The target is the type VI secretion system tube protein Hcp from Acetobacteraceae.

Target sequence: MAIFLKYGALNGETTQLSHKQWIEVSSFQWGVGRGVSSGVGGASKRESTAPHVSEIVLTKTFDISSPLLLKESLGGKAVQVKIELTQTDNSGKHVAYQKYVLEDVLISGYSMSSGGARPSESISLNFNKIDSEYLNIDDKFASKTTGHVVFDIALSKLT

Starting binder sequence: HSSFDDLSPAQLAEGMRIARRMLEVLLEEDGEDPEEVWARLQANAKNPNDLLYKLLKYLVEKIKKEEEEEEEEEENQ

The predicted pose of the binder on its target:
């Protein structure tokens, strides 16, 4: 499994055919939550807050994209970002099984940890809209969308 | 404003710290002294924002050069 990132027009080092010059990342973390409280001090009803969407957190190993992403974190304009989770078919081609498209993305955090020969980097992405698509990949490696969720943070709306 | 001239002092300091760490990683892998490169960049910079710009430019160019040398060595073997 490989995770690829297309951050606006920035080029990474990936040579894989369907993701040429994308940035390879090591991990992806994203979640959606809603505060749900238990009643206290009496027989109060369960309460919930409006849903919220966490920022996406990525990790990657230092490569040519690292100074470019640092530059973006220091004052870059909002851009579109794509993230694809892939599996390899029998010929070595990466086929996406989950796709994310993020709108109005800014890097809200960039950190670098020491340790080992190559440092690990953590990147937090703030965004106004996320389009999440899950694809089922059949035995012939044809992909077919089986789930599609769009969340617009400005409207706090799930579609 | 996407230029380094618009950075707050805190953003500039944090960016410089991270970029300096990137320089150390690259040069120590090659057995080079980061202080020599840092001193040269600092001497040629007009101000701290320009130093950060030059440092990031150096890092990108250094990585590209190393990739080109690796490709040439593989072709010649």
């Amino acid at each position: 499994m490989a995770i690829f990132l297309k951050y606006g027009a920035l080029n990474g080092e990936t040579t894989q055919l369907s993701h040429k010059q994308w940035i390879e990342v090591s991990s992806f973390q994203w979640g959606v939550g809603r505060g749900v409280s238990s009643g206290v001090g009496g027989a109060s009803k369960r309460e919930s807050t409006a849903p919220h969407v966490s920022e996406i957190v990525l990790t990657k190993t230092f490569d040519i994209s690292s100074p470019l992403l640092l530059k973006e974190s220091l004052g870059g304009k909002a851009v579109q970002v794509k993230i694809e989770l892939t599996q390899t078919d029998n010929s070595g081609k990466h086929v996406a099984y989950q796709k994310y498209v993020l709108e109005d993305v800014l890097i809200s955090g960039y950190s670098m940890s020491s340790g080992g020969a190559r440092p690990s980097e953590s990147i937090s992405l703030n965004f106004n809209k996320i389009d999440s698509e899950y694809l089922n990949i059949d035995d012939k490696f044809a992909s077919k969308t089986t789930g599609h969720v769009v969340f617009d943070i400005a409207l706090s709306k799930l579609t | 404003h996407s230029s380094f001239d618009d950075l707050s002092p805190a953003q500039l300091a944090e960016g410089m710290r991270i970029a300096r760490r990137m320089l150390e990683v690259l040069l120590e892998e090659d057995g080079e002294d980061p202080e020599e490169v840092w001193a040269r960049l600092q001497a040629n910079a007009k101000n701290p924002n320009d130093l950060l710009y030059k440092l990031l430019k150096y890092l990108v160019e250094k990585i590209k050069k190393e990739e080109e040398e690796e490709e040439e060595e593989e072709e010649n073997q």

All structures and effects described here are model-based predictions, and none has been tested experimentally.

With A13R/G15A applied to the starting design, predicted binding was maintained. Both positions lie in the binder's first helix, and position 13 made no lasting contact as alanine or arginine. G15 had only grazed target L70 and L74, whereas the methyl group of A15 rested against L74. This small added contact brought no evident benefit, and the starting design remained the running best.

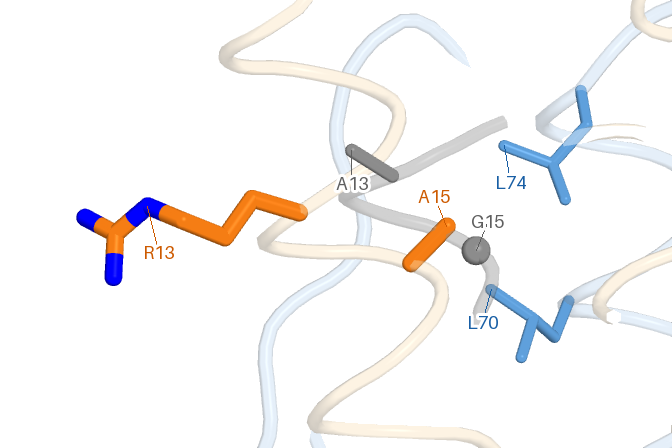
A13R/G15A is shown near target L70 and L74, with old side chains in gray, new ones in orange and target residues in blue. In every panel, a dashed line is a polar contact in that particular model; the text goes by what most predictions agree on, which may be fewer bonds.

The L56E variant was likely on par with the running best in affinity. L56, in the binder's third helix, had lain against target P67 and K71, and glutamate kept only the K71 contact. A negative charge near that lysine may have offset the lost nonpolar contact, although no salt bridge was seen. The mutation was not kept.

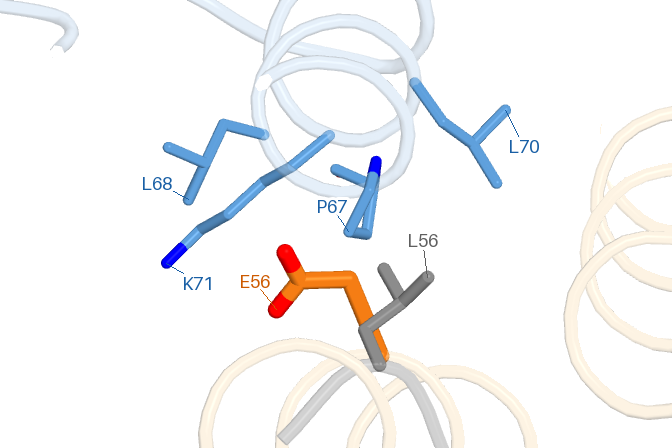
L56E is shown with target P67, L68, L70 and K71.

F4Q/M22I was predicted to make binding far weaker. F4, in the binder's N-terminal loop, had covered target K71 and L74, while M22 reached from the first helix into a largely hydrophobic patch formed by target F62, S66, P67, L70, Y110 and M112. The variant could not be placed reliably on the target and was discarded. Glutamine lacks the aromatic face of phenylalanine, and isoleucine is shorter and more rigid than methionine, so either mutation could have spoiled the fit.

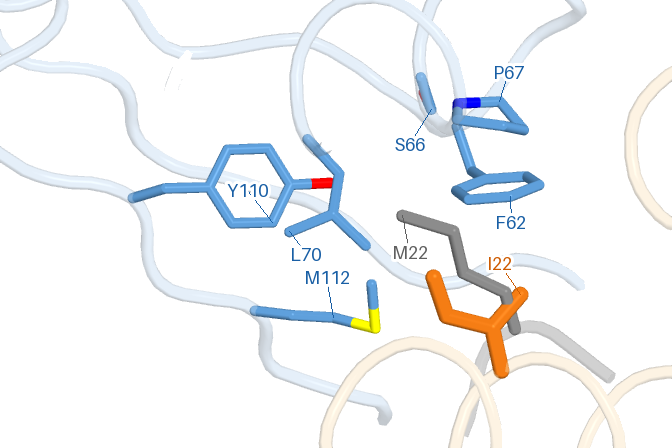
M22I is shown among target F62, S66, P67, L70, Y110 and M112.

In predicted binding, the S3P variant was essentially unchanged. S3, in the binder's N-terminal loop, had no stable contact, whereas proline leaned against target K71. This contact at the edge of the interface apparently added little, and serine was retained.

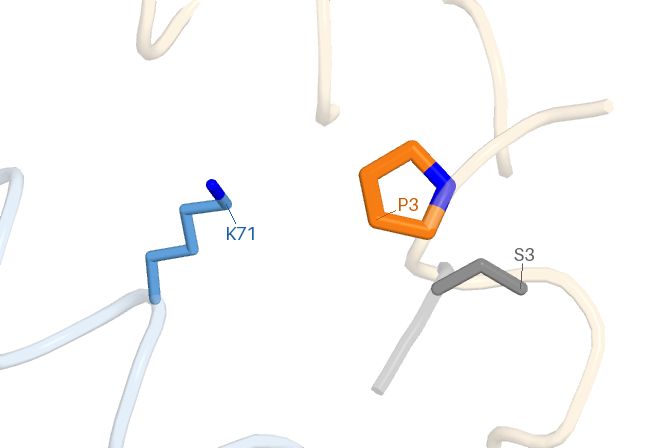
S3P is shown beside target K71.

With Q11E/L52K introduced, the computed affinity fell. Q11 in the binder's first helix and L52 in its third had each brushed target L74. The variant had no dependable bound structure, so its new contacts were unknown. Charges beside a leucine may have been costly to shield from water, or the loss of L52 may have disturbed the binder's own packing. Neither mutation was carried forward.

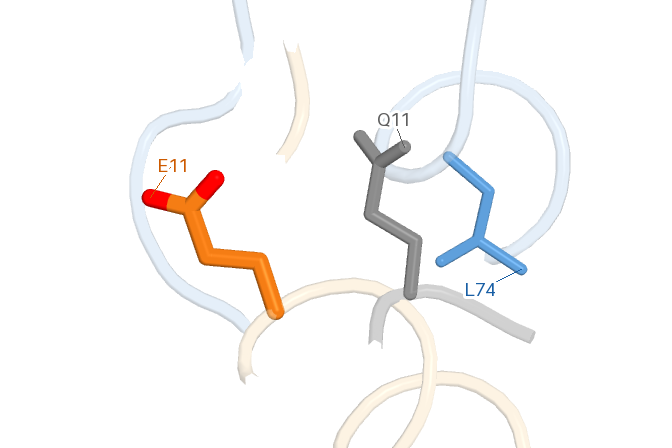
Q11E is shown near target L74.

Under the L26R mutation, interaction with the target was predicted to be disfavoured. L26, in the binder's first helix, had made a hydrophobic contact with target F62, and with arginine the binding mode became uncertain. Since this mutation stood alone, it suggested that leucine suited the site better than a long, charged side chain, particularly with the positive target R118 nearby. Leucine stayed.

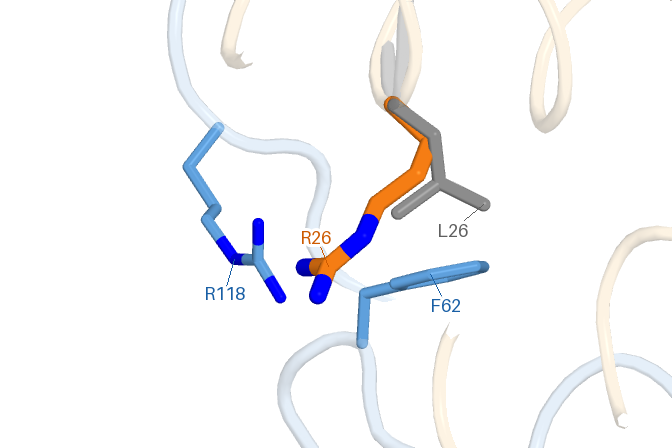
L26R is shown with target F62 and R118.

With L26M/K64M applied, modelled binding was reduced. Binder L26 had contacted target F62, and binder K64, in the third helix, had lain along target I64. Methionine is nonpolar enough for either neighbour, yet the variant found no convincing position on the target and was dropped. Shape may have mattered as well as hydrophobicity at position 26, but the effect could not be separated from that of K64M.

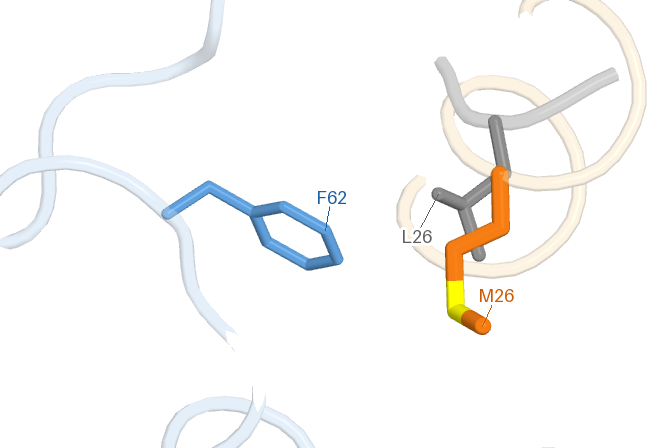
L26M is shown beside target F62.

The H1K variant was expected to bind about as tightly as the running best. Neither histidine nor lysine at the binder's N-terminus engaged the target consistently, which probably explained the indifference. The mutation was not adopted.

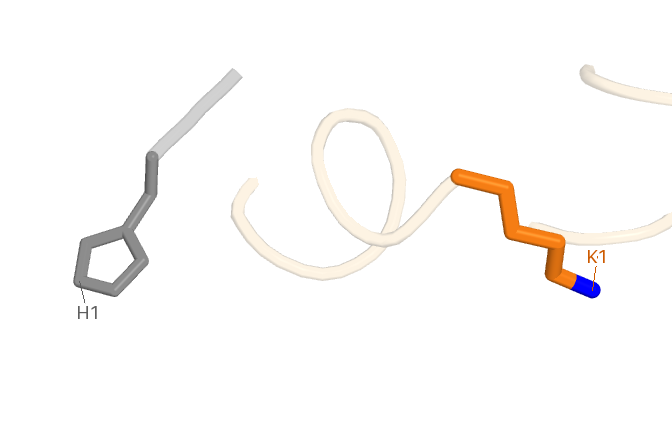
H1K is shown with the old binder laid onto the new pose and no target residue close enough to draw.

According to the prediction, M22L/E29K would make binding weaker. Binder M22 had filled the patch around target F62, L70 and Y110, and E29, farther along the first helix, had formed a salt bridge with target R118. No trustworthy complex emerged for the variant. Branched leucine might have fitted less well than flexible methionine, and lysine would have put a positive charge opposite the arginine. Either could have accounted for the loss, and both mutations were rejected.

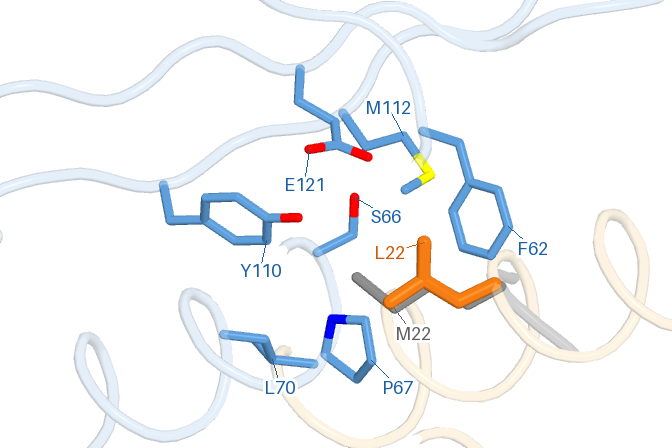
M22L is shown with target F62, S66, P67, L70, Y110, M112 and E121.

In terms of predicted binding, the I63L variant was improved. In the binder's third helix, I63 had touched target F62, I64 and P67, while leucine touched I64 and P67 in this model. The contacts alone therefore did not explain the gain. Leucine branches farther from the backbone and generally favours a helix more than isoleucine does, so it may have sat more comfortably there. This variant became the running best.

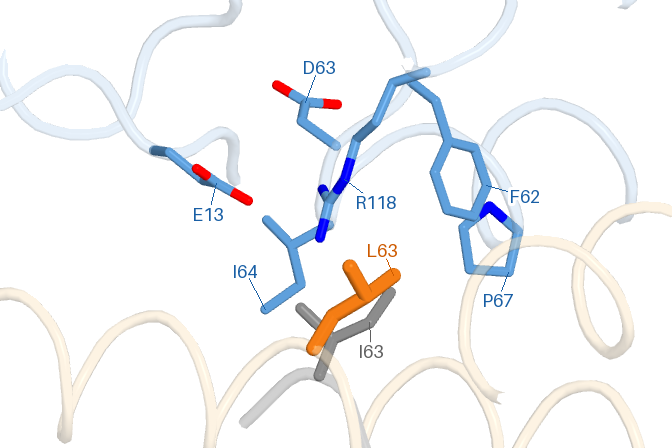
I63L is shown with target residues including F62, D63, I64 and P67.

With E14R/Y53E introduced on top of I63L, the predicted affinity rose. E14, in the binder's first helix, had no persistent contact, but the longer arginine formed a hydrogen bond to the backbone of target Y110. Position 53, in the third helix, did not engage the target as either tyrosine or glutamate. The new bond was a plausible source of the gain, although an indirect contribution from Y53E could not be excluded. Both mutations were carried forward.

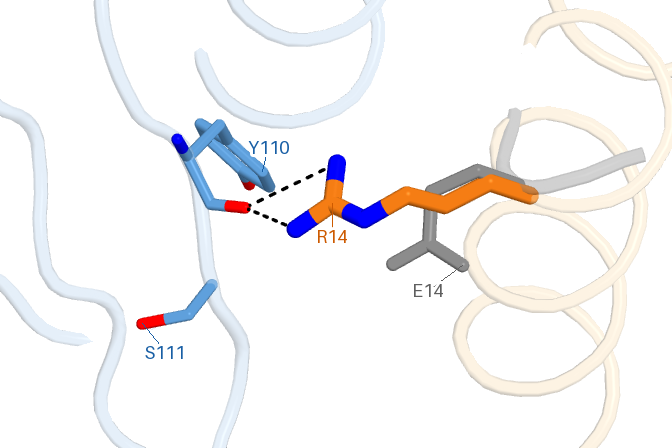
E14R is shown with target Y110 and S111.

Under the E67F/E71Q mutations, interaction with the target was predicted to be favoured. Binder E67, in the third helix, had only skimmed target E13 and I64, and in the starting design its charge had lain close to the like charge of E13. Phenylalanine removed that charge and set its ring against E13. Binder Q71 made a faint contact with target T15, where E71 had made no steady one. Reduced repulsion and added packing may both have helped, and the pair joined the running best without either being tested alone.

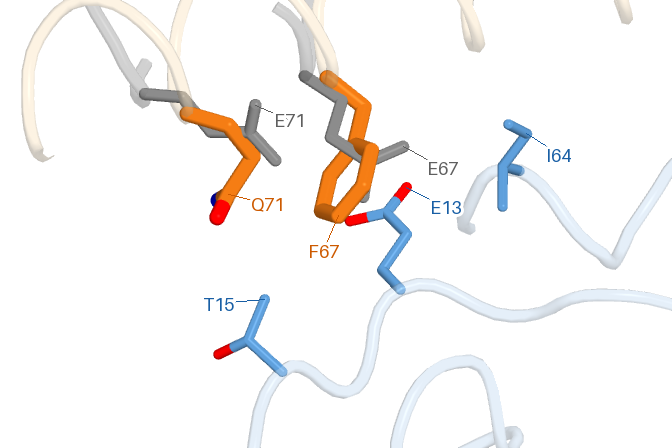
E67F/E71Q is shown with target E13, T15 and I64.

With S3E/K64E applied, modelled binding was maintained. Binder S3 had by now come into slight contact with target K71, and glutamate turned this into a salt bridge. At binder position 64, glutamate lay against target I64 as lysine had, suggesting that the contact relied on the carbon chain more than the charge. Exposed salt bridges compete with water and often contribute little, which may have been the case here. The pair was not kept.

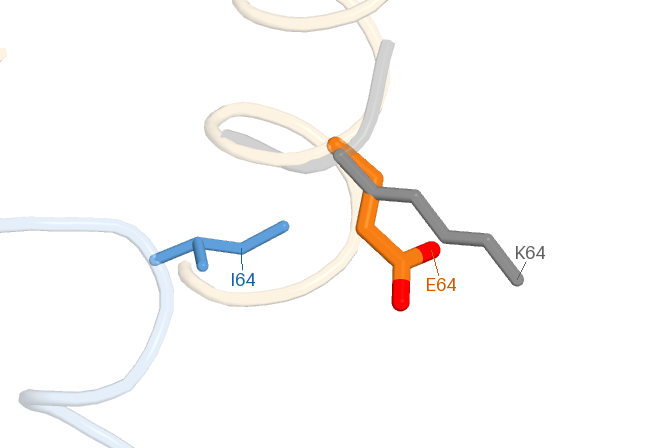
K64E is shown beside target I64.

The R21M/V25P variant was likely a looser binder than the running best. In the binder's first helix, M21 preserved the contact of R21 with target M112 and also reached S113. V25 had nestled against target F62 and P119, but proline kept only a glancing contact with P119. Binder L63 also lost a contact with target D63 that was present in the running best. Proline lacks the backbone NH needed for helical hydrogen bonding, making it the likelier cause, though it was not isolated. Both mutations were discarded.

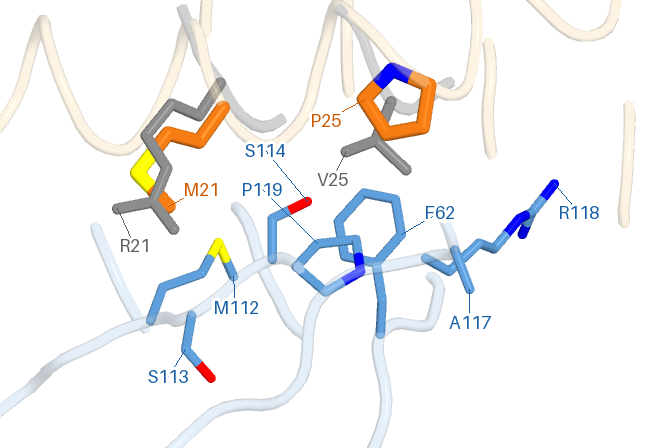
R21M/V25P is shown with target residues including F62, M112, S113 and P119.

E29L was predicted to weaken binding. Binder E29 had both lain against target R118 and formed a salt bridge with it, whereas leucine made only marginal contact. The contact between binder L63 and target D63 disappeared as well. Together with the earlier variant containing E29K, this single mutation suggested that the negative charge was valuable here, and glutamate was retained.

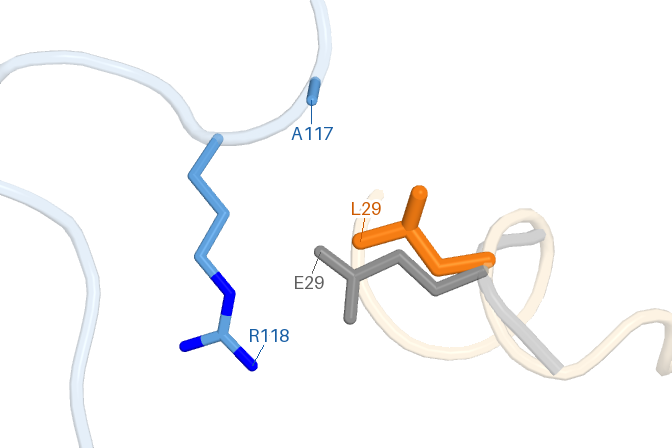
E29L is shown with target A117 and R118.

As far as predicted binding went, the E32V variant was unchanged. Position 32 lies in the loop after the binder's first helix, and neither side chain held a contact with the target. The nonpolar valine thus had no target surface to cover, and it was not adopted.

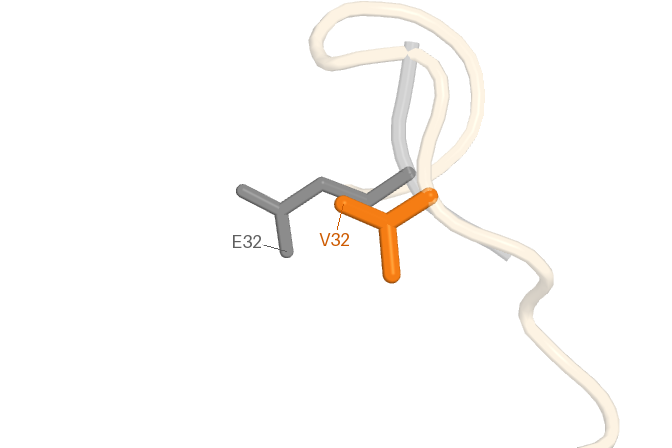
E32V is shown with no target residue close enough to draw.

With E28K introduced, the computed affinity held steady. Although adjacent to E29 in the binder's first helix, position 28 had no regular partner on the target before or after the mutation. This probably explained why reversing its charge was tolerated. The running best stayed as it was.

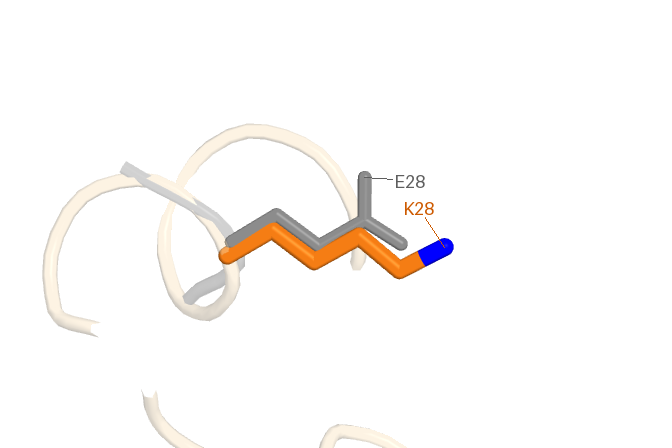
E28K is shown with no target residue near enough to appear.

Under the S3H mutation, the predicted interaction was essentially unaffected. Histidine lost the light contact that binder S3 had made with target K71, and it was not kept. Serine, proline, glutamate and histidine had all given similar outcomes here, suggesting that this loop position contributed little.

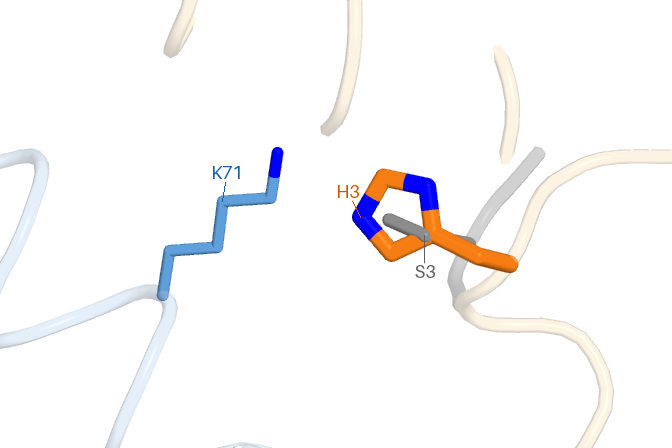
S3H is shown near target K71.

The best design overall was E14R/Y53E/I63L/E67F/E71Q. It was predicted to bind far better than the starting design, and its interface was modelled with confidence.

Final binder sequence: HSSFDDLSPAQLARGMRIARRMLEVLLEEDGEDPEEVWARLQANAKNPNDLLEKLLKYLVEKLKKEFEEEQEEEENQ

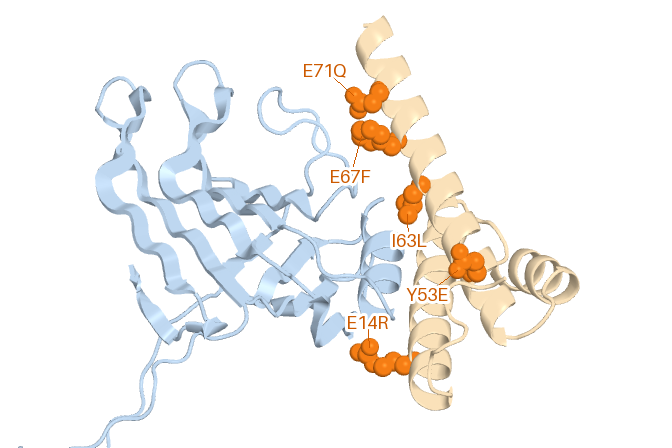
The final complex is shown with the target in pale blue, the binder in pale orange and side chains that differ from the start as orange spheres.

For this target, the predictions favour a binder that covers the hydrophobic surface around target F62, P67, L70, Y110 and M112. The first helix does so with I18, M22, V25 and L26, flanked by R21 against target M112. Leucine is favoured at binder position 26, and methionine is the safest choice at 22, although its replacements were only tried in pairs. From the third helix, L56, L59, V60 and L63 gather around target P67, with leucine preferred to isoleucine at 63 and glutamate tolerated at 56. Binder F4 and L7 extend the nonpolar cover to target L74.

Around this core, the predictions favour glutamate at binder position 29 to pair with target R118. With less certainty, because each came with a second mutation, they favour arginine at 14 to reach the backbone of target Y110 and phenylalanine in place of an acid at 67, opposite target E13. Binder positions 1, 3, 13, 28 and 32 appear permissive. The changes to avoid are arginine at 26, loss of the acid at 29 and, more tentatively, proline within the first helix or polar and charged replacements around target L74.